Q: The target is an ABM domain-containing protein from Ilumatobacter.

Target sequence: MTLMLAHEDYVQRGRRNYGQIMLIVAGSIITESGGREPFFNAVQPMVSATREEPGCHEYAFTPDPTDDNRVLLYELWEDQAALDRHFSSAHMADWQEKRKCLAIARASIKKYTISSVADLG

Starting minibinder sequence: GKSSSLLVELQQRLGEMILAIMQEIRADDSLDEKEKLRKLAKEMYRRYKEMEAKDPDFKLLSKEDVAFYFIQALYNFADSSEVVEEVLEELQ

The two are predicted to dock like this:
Amino acid sequence: MTLMLAHEDYVQRGRRNYGQIMLIVAGSIITESGGREPFFNAVQPMVSATREEPGCHEYAFTPDPTDDNRVLLYELWEDQAALDRHFSSAHMADWQEKRKCLAIARASIKKYTISSVADLG
Amino acid sequence: GKSSSLLVELQQRLGEMILAIMQEIRADDSLDEKEKLRKLAKEMYRRYKEMEAKDPDFKLLSKEDVAFYFIQALYNFADSSEVVEEVLEELQ
């Protein structure tokens, strides 16, 4: 009885600590014709700085090889607190100003809360 | 130039203010998500007006820029976009 109660309490404590659940931020950005290369040139300082942030596990903007106007975005964050700090950073403030001059037609970017992870390779 | 650097600095200070508010509100276990979002929106506006009053340089940030930061914060804070949209509709 006592061992089973301790086990259930342990499981519940783990659930209460789910504030450490990792997050994916992913999506795409569509540029106007010819806008993708200037986008990549402008984003480099922000990418470099973001990759140094505590709690940033992945941070990548990559070209879609089949669509010259499409950029794919993939980010992996340790927790919500890390992502919150990212949005308040100096390099994000700089990026927000720089992107005003870029030929971005639209963006579709979402935050995903990870419930489980399995290695496929 | 110099004015571009000032705008970046002002935006960074706005972001730091927002981060502090989010940390305080996330720690308040007595509030549900919608209550937290309402409080976040109210506190961001209130503290921004205080910052603007103390430092008139904040008037260089357009209302659209400030609104962008507030809306981004609400969506980043929330678990659900639908709840953010409900709160924004209430605040109109």

A: All structures and binding effects here are computational predictions, with no experimental measurements behind them.

Q: The first variant is Q11E/L19Y, in the binder's helix 1. Gln11 hydrogen-bonds to the target's Glu97, and Leu19 rests against its Asp84, Arg85 and Ser88. Is predicted binding tighter, looser or the same?

A: Much looser, with no reliable bound arrangement in the prediction. A glutamate may repel target Glu97, and a tyrosine may be too bulky for the leucine's place, but the two effects cannot be separated. The starting design remains the parent sequence, the best so far, on which the next variant is built.

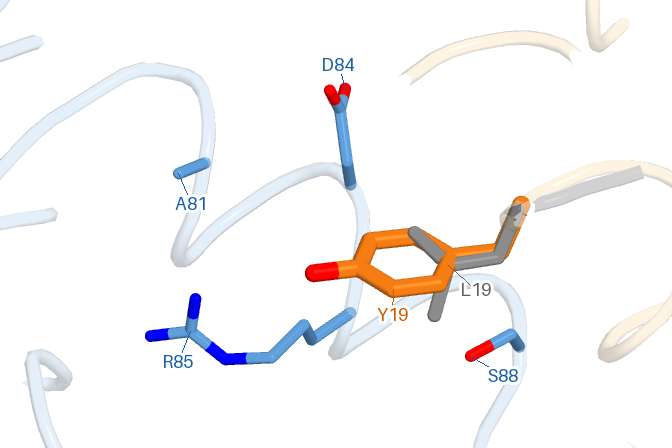
L19Y, overlaid on the parent's pose near target Asp84, Arg85 and Ser88, with the old side chain gray, the new one orange and target residues blue. These views use one predicted model apiece and draw its polar contacts as dashes; a bond that most other predictions lack is treated as absent in the text.

Q: Binder Val8, in helix 1, sits against the target's Ala93, Asp94 and Glu97. Were the binder to carry V8I, how would it fare?

A: Likely worse than the parent sequence. Its placement on the target is uncertain, so no new contacts can be described. Isoleucine adds just one carbon, which suggests there is little spare room against this target helix.

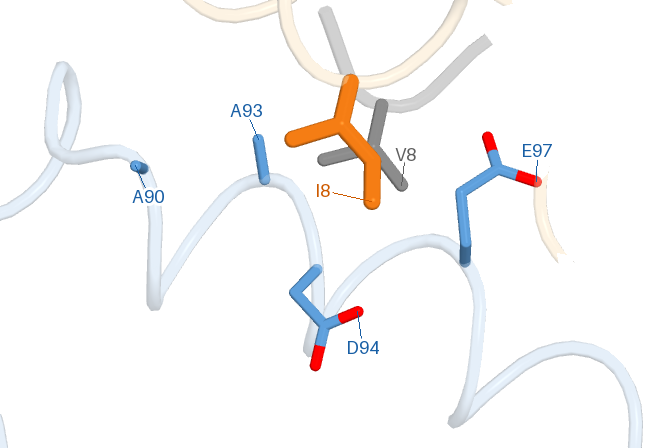
V8I beside target Ala90, Ala93, Asp94 and Glu97.

Q: Binder Tyr69, in helix 4, grazes target Ala93 and Gln96, while the binder's loop residue Ala78 has a backbone hydrogen bond with target Lys111. Is binding enhanced by Y69F/A78G?

A: No, it is predicted to be greatly diminished, and no dependable complex emerges. One replacement removes a hydroxyl and the other makes the backbone more flexible, but this pair alone cannot show which matters.

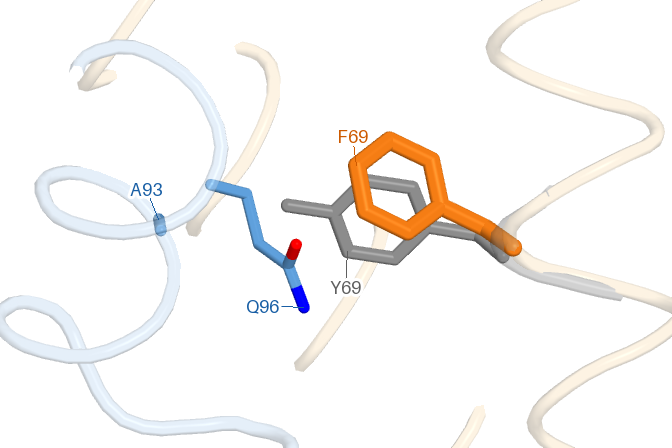
Y69F, overlaid on the parent's pose near target Ala93 and Gln96.

Q: V8I/F68L changes binder Val8, next to target Ala93, Asp94 and Glu97, along with Phe68 in helix 4, which leans on target Gln96. Does it retain, exceed or fall short of the parent's binding?

A: It falls far short in the prediction, without a settled position on the target. V8I is already unfavourable alone, and losing the aromatic ring may add to the cost.

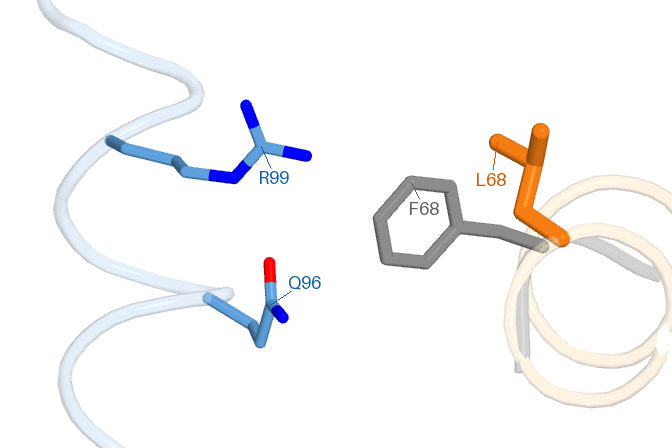
F68L, overlaid on the parent's pose near target Gln96 and Arg99.

Q: Binder Asn76, in helix 4, hydrogen-bonds to target Gln80 and Asp84, touches Phe87, and makes backbone hydrogen bonds with Gln80 and Lys111. After N76I, does binding go down?

A: No, predicted binding goes up sharply. Ile76 gives up the side-chain hydrogen bonds but keeps the backbone ones and the contact with target Phe87. Binder Ile18, Tyr69 and Ala73 now meet that ring too. A hydrophobic cluster around it seems worth more than polar bonds that must compete with water. This variant becomes the parent sequence.

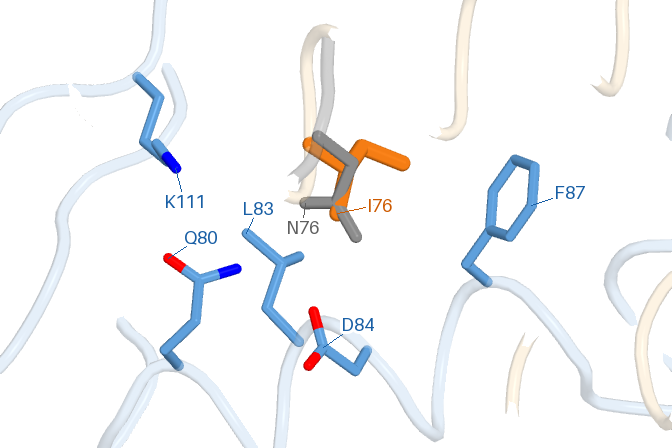
N76I among target Gln80, Leu83, Asp84, Phe87 and Lys111.

Q: Binder Ala20, in helix 1, has no lasting contact with the target, and Phe68 lies against target Gln96. Is A20E/F68D a favourable change?

A: Yes, it is predicted to be favourable, and both replacements are carried forward. Asp68 forms a salt bridge with target Arg99, while Glu20 finds no steady partner. Binder Gln11 shifts from target Glu97 to Ala93 and Gln96, binder Gly15 gains a backbone hydrogen bond to target Ser88, and binder Asp65 is no longer close to the like charge of Glu97. The salt bridge is a plausible cause, though neither replacement is tested alone.

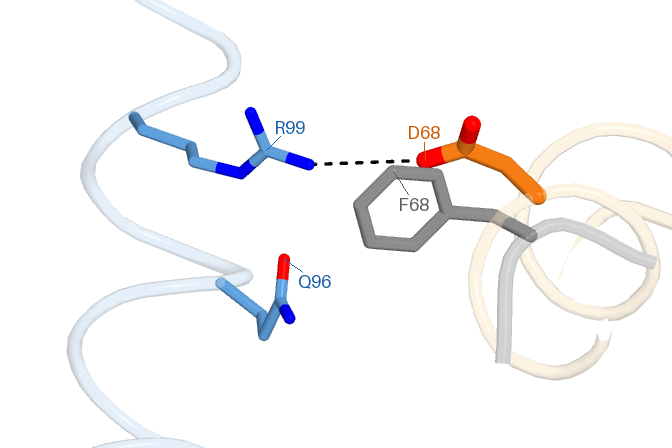
F68D beside target Gln96 and Arg99.

Q: L19V shortens the binder leucine that covers target Asp84, Arg85 and Ser88. What is the verdict: tighter, looser or the same?

A: Looser, as modelled. Val19 still reaches Asp84 and Ser88 but loses Arg85. Binder Gly15 loses its bond to target Ser88, and binder Gln11 returns to target Glu97. Valine is probably too short to fill this space, and it is also less suited to a helix.

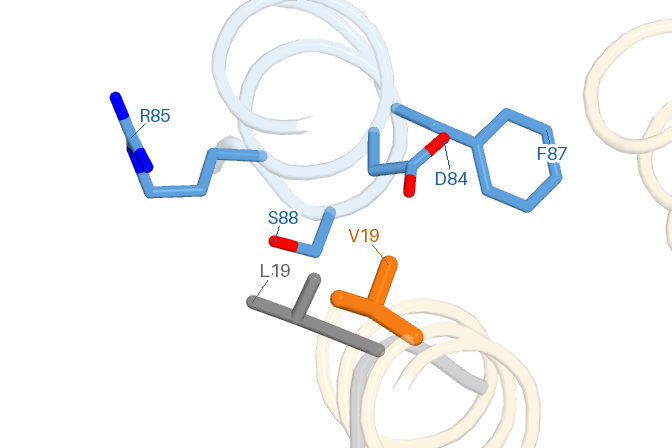
L19V with target Asp84, Arg85, Phe87 and Ser88.

Q: In the binder's helix 1, Ser3 makes no consistent target contact and Gln12 touches target Ala90. How would a binder carrying S3R/Q12K fare?

A: Likely better than the parent sequence, which it now replaces. Lys12 keeps the Ala90 contact, Arg3 has no regular partner, and binder Tyr69 eases away from target Gln96. These contacts do not explain the gain. Added positive charge might suit the acidic target helix bearing Asp94 and Glu97.

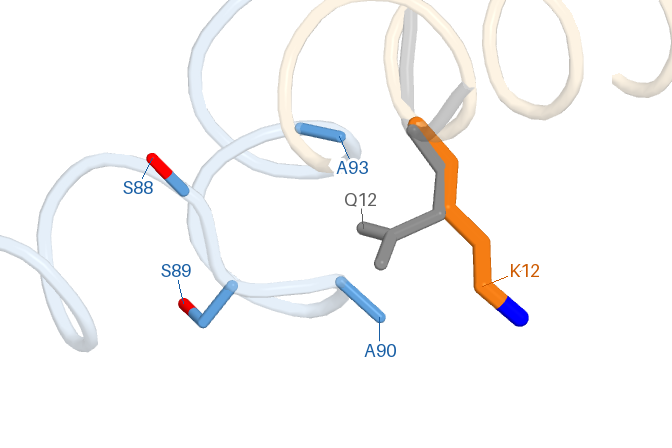
Q12K near target Ser88, Ser89, Ala90 and Ala93.

Q: Binder Gln11 now rests on target Ala93. Does Q11Y enhance binding?

A: No, predicted binding is essentially unaltered. Tyr11 spreads across target Ala93, Gln96 and Glu97, and binder Ile18 and Tyr69 pick up contacts with target Phe87 and Gln96, respectively. Covering a largely polar patch may cost about as much in lost hydration as it returns. The parent keeps Gln11.

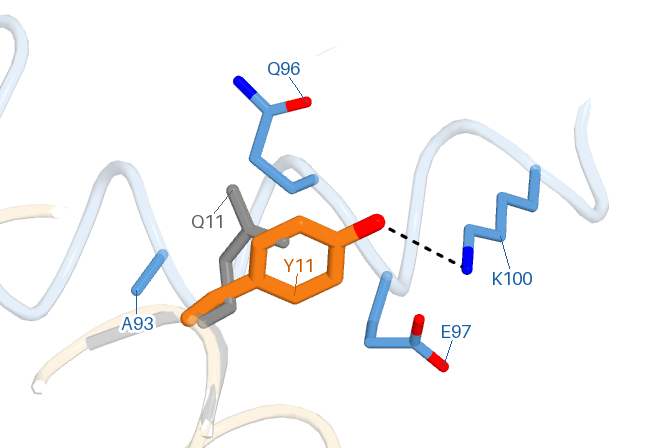
Q11Y with target Ala93, Gln96, Glu97 and Lys100.

Q: Also in the binder's helix 1, Ser4 has no stable target contact and Glu16 only brushes target Ser88. Does S4E/E16K retain, exceed or fall short of the parent's binding?

A: It is expected to retain it. Glu4 stays unengaged and Lys16 still just brushes Ser88, although binder Lys12 adds a contact with target Ala93. Both positions seem too peripheral for these charges to matter much, and neither replacement is kept.

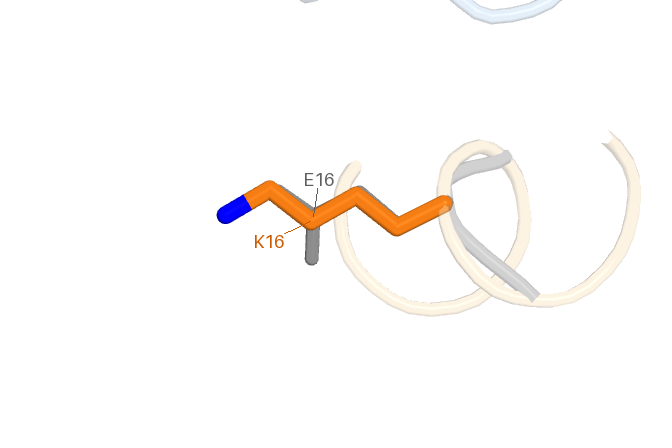
E16K, with no target residue near enough to be drawn.

Q: Q11S/Y69N puts smaller residues in place of binder Gln11, on target Ala93, and binder Tyr69, on target Phe87. Tighter, looser or the same?

A: Looser, by prediction. Ser11 only skims target Ala93 and Glu97, and Asn69 hardly reaches target Phe87 and Gln96. Binder Asp65 also comes near the negative Glu97 again. Lost packing is the likely cost, though it cannot be assigned to one replacement.

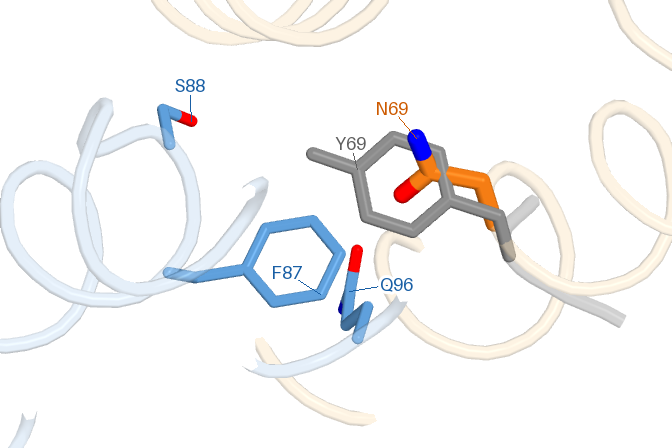
Y69N near target Phe87, Ser88 and Gln96.

Q: Were the binder to carry Y69E alone, replacing that same tyrosine against target Phe87, how would it fare?

A: Likely far worse than the parent sequence. Glu69 still touches Phe87, so contact alone is not enough. A carboxylate is costly to shield from water and probably makes a poor neighbour for a ring that the tyrosine covers with aromatic surface.

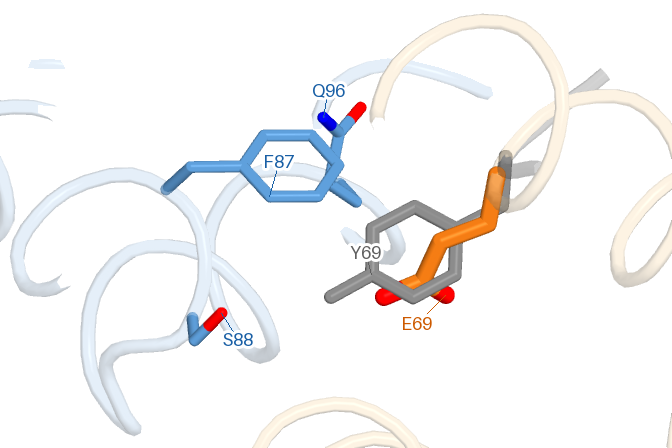
Y69E near target Phe87, Ser88 and Gln96.

Q: In the binder's helix 1, Leu7 lies against target Glu97 and Lys12 against target Ala90. Is binding enhanced by L7I/K12R?

A: No, it is computed to be essentially unchanged, so the parent sequence stands. Ile7 makes only faint contact with Glu97, while Arg12 stays on Ala90. Both replacements preserve the side chain's general character, which may be why they are tolerated.

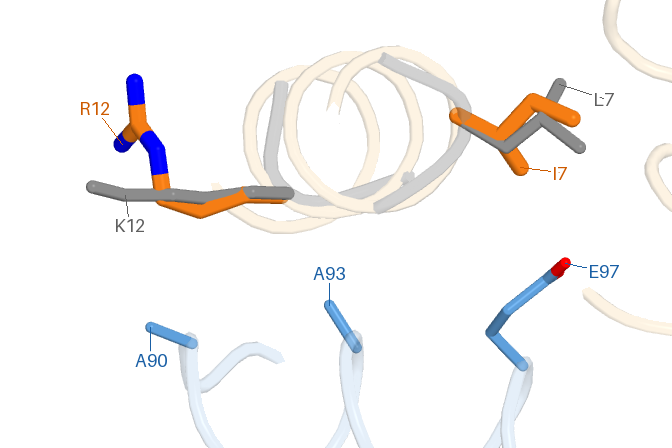
K12R and L7I with target Ala90, Ala93 and Glu97.

Q: Q11Y/A78G alters binder Gln11, on target Ala93, and binder Ala78, with its backbone bond to target Lys111. Does it exceed, retain or fall short of the parent's binding?

A: It retains it in the prediction and is not adopted. Tyr11 contacts target Ala93, Gln96, Glu97 and Lys100, with a hydrogen bond to the last, and Gly78 keeps the backbone bond. Once again, a wider footprint at position 11 brings no evident benefit.

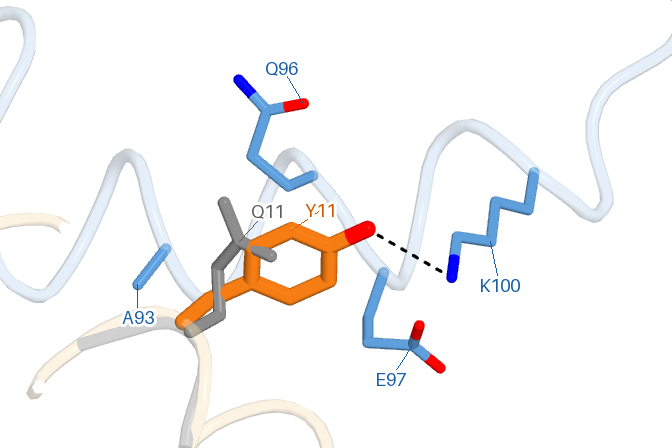
Q11Y beside target Ala93, Gln96, Glu97 and Lys100.

Q: L7A trims the binder leucine that touches target Glu97. Does binding go down?

A: No, modelled binding stays level, and the parent is unchanged. Ala7 scarcely reaches Glu97. Together with the isoleucine variant, this suggests that the leucine's contact contributes little.

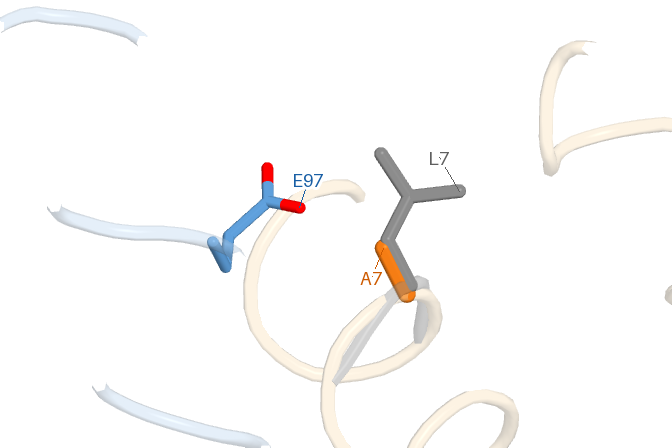
L7A beside target Glu97.

Q: In the binder's helix 4, Asp65 forms a salt bridge with target Lys100, and Phe77 lightly touches target Gln80 and Lys111. Is D65S/F77T favourable?

A: No, it is predicted to be strongly unfavourable. Ser65 loses the salt bridge, and Thr77 makes only glancing contacts. Binder Arg26 slips from target Gln80 to Ala81, and binder Met22 meets target Phe87. The lost charge pair may be responsible, or Phe77 may support the binder's own fold, or both.

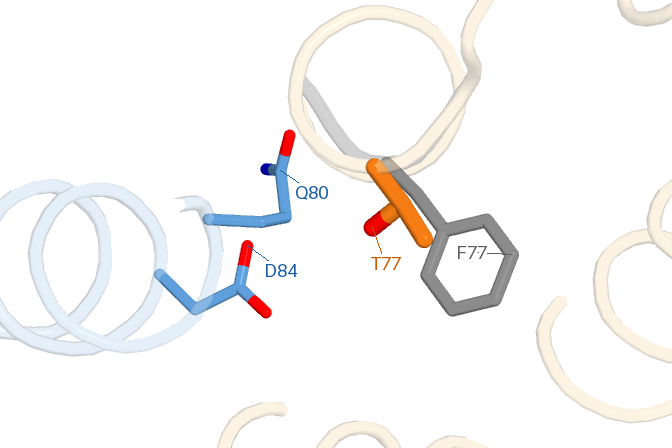
F77T near target Gln80 and Asp84.

Q: What about A78G alone, at the binder loop position whose backbone bonds to target Lys111: tighter, looser or the same?

A: The same, as computed, so Ala78 stays. Glycine preserves the bond, which needs no side chain. This points toward Y69F as the trouble in Y69F/A78G, although that variant has a different parent sequence.

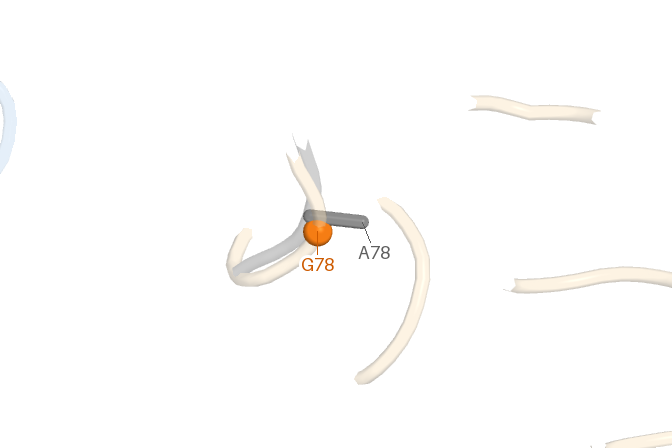
A78G, with no target residue close enough to be shown.

Q: Binder Leu19 now lies against target Asp84 and Arg85, and Ala78 holds its backbone bond to target Lys111. How would the binder fare with L19T/A78W?

A: Likely far worse than the parent sequence, with no trustworthy picture of the complex. Threonine is short and branched near the backbone, like the unfavourable valine, and is polar as well. Tryptophan could also crowd the loop, so the cause remains open.

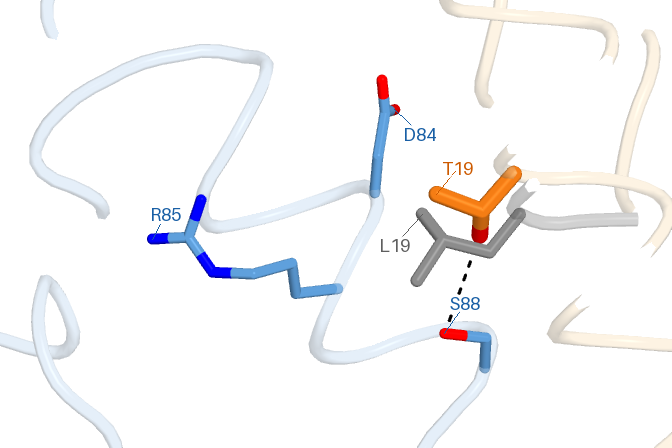
L19T with target Asp84, Arg85 and Ser88.

Q: Binder Glu16 makes only slight contact with target Ser88. Is binding enhanced by E16D?

A: No, it is predicted to be essentially unaltered. Asp16 is just as marginal, and small additions elsewhere, binder Val8 on target Ala93 and binder Lys12 on target Ser89, bring no clear gain. This fits a tolerant position at the rim of the interface.

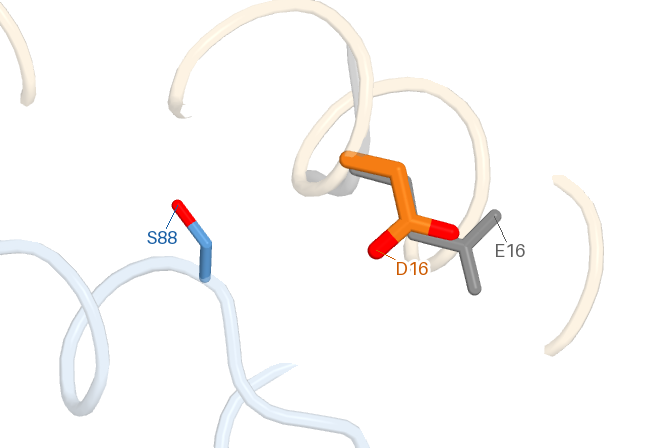
E16D beside target Ser88.

Q: Which design comes out best overall?

A: The one carrying S3R/Q12K/A20E/F68D/N76I, which is predicted to bind far better than the starting design.

Final sequence: GKRSSLLVELQKRLGEMILEIMQEIRADDSLDEKEKLRKLAKEMYRRYKEMEAKDPDFKLLSKEDVADYFIQALYIFADSSEVVEEVLEELQ

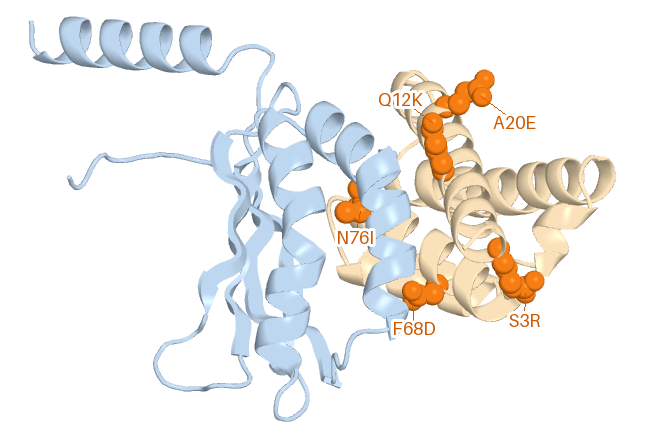
The whole final complex, with the target pale blue, the binder pale orange and side chains that differ from the start as orange spheres.

Q: What does this target want from a binder?

A: Above all, the predictions favour hydrophobic cover for target Phe87. Binder Ile76, which also reaches target Leu83, provides it together with Ala73 and the aromatic Tyr69. Around this patch the modelled interface pairs opposite charges: binder Asp65 and Asp68 with target Lys100 and Arg99, and binder Arg26 with target Asp84. Binder Gln72 hydrogen-bonds to target Gln96, and backbone bonds link binder Gly15, Ile76 and Ala78 to the target. The individual worth of these polar contacts is not isolated.

On the binder's helix 1, the predictions favour closely fitted aliphatic side chains, valine at 8 and leucine at 19, and they prefer Arg3 and Lys12 as a pair. Positions 7 and 16 tolerate the replacements tried, as 11 tolerates tyrosine and 78 glycine, without any gain. They argue against enlarging Val8, shortening Leu19, putting an acidic or perhaps a small polar residue at 69, and giving up Asp65 and Phe77 together.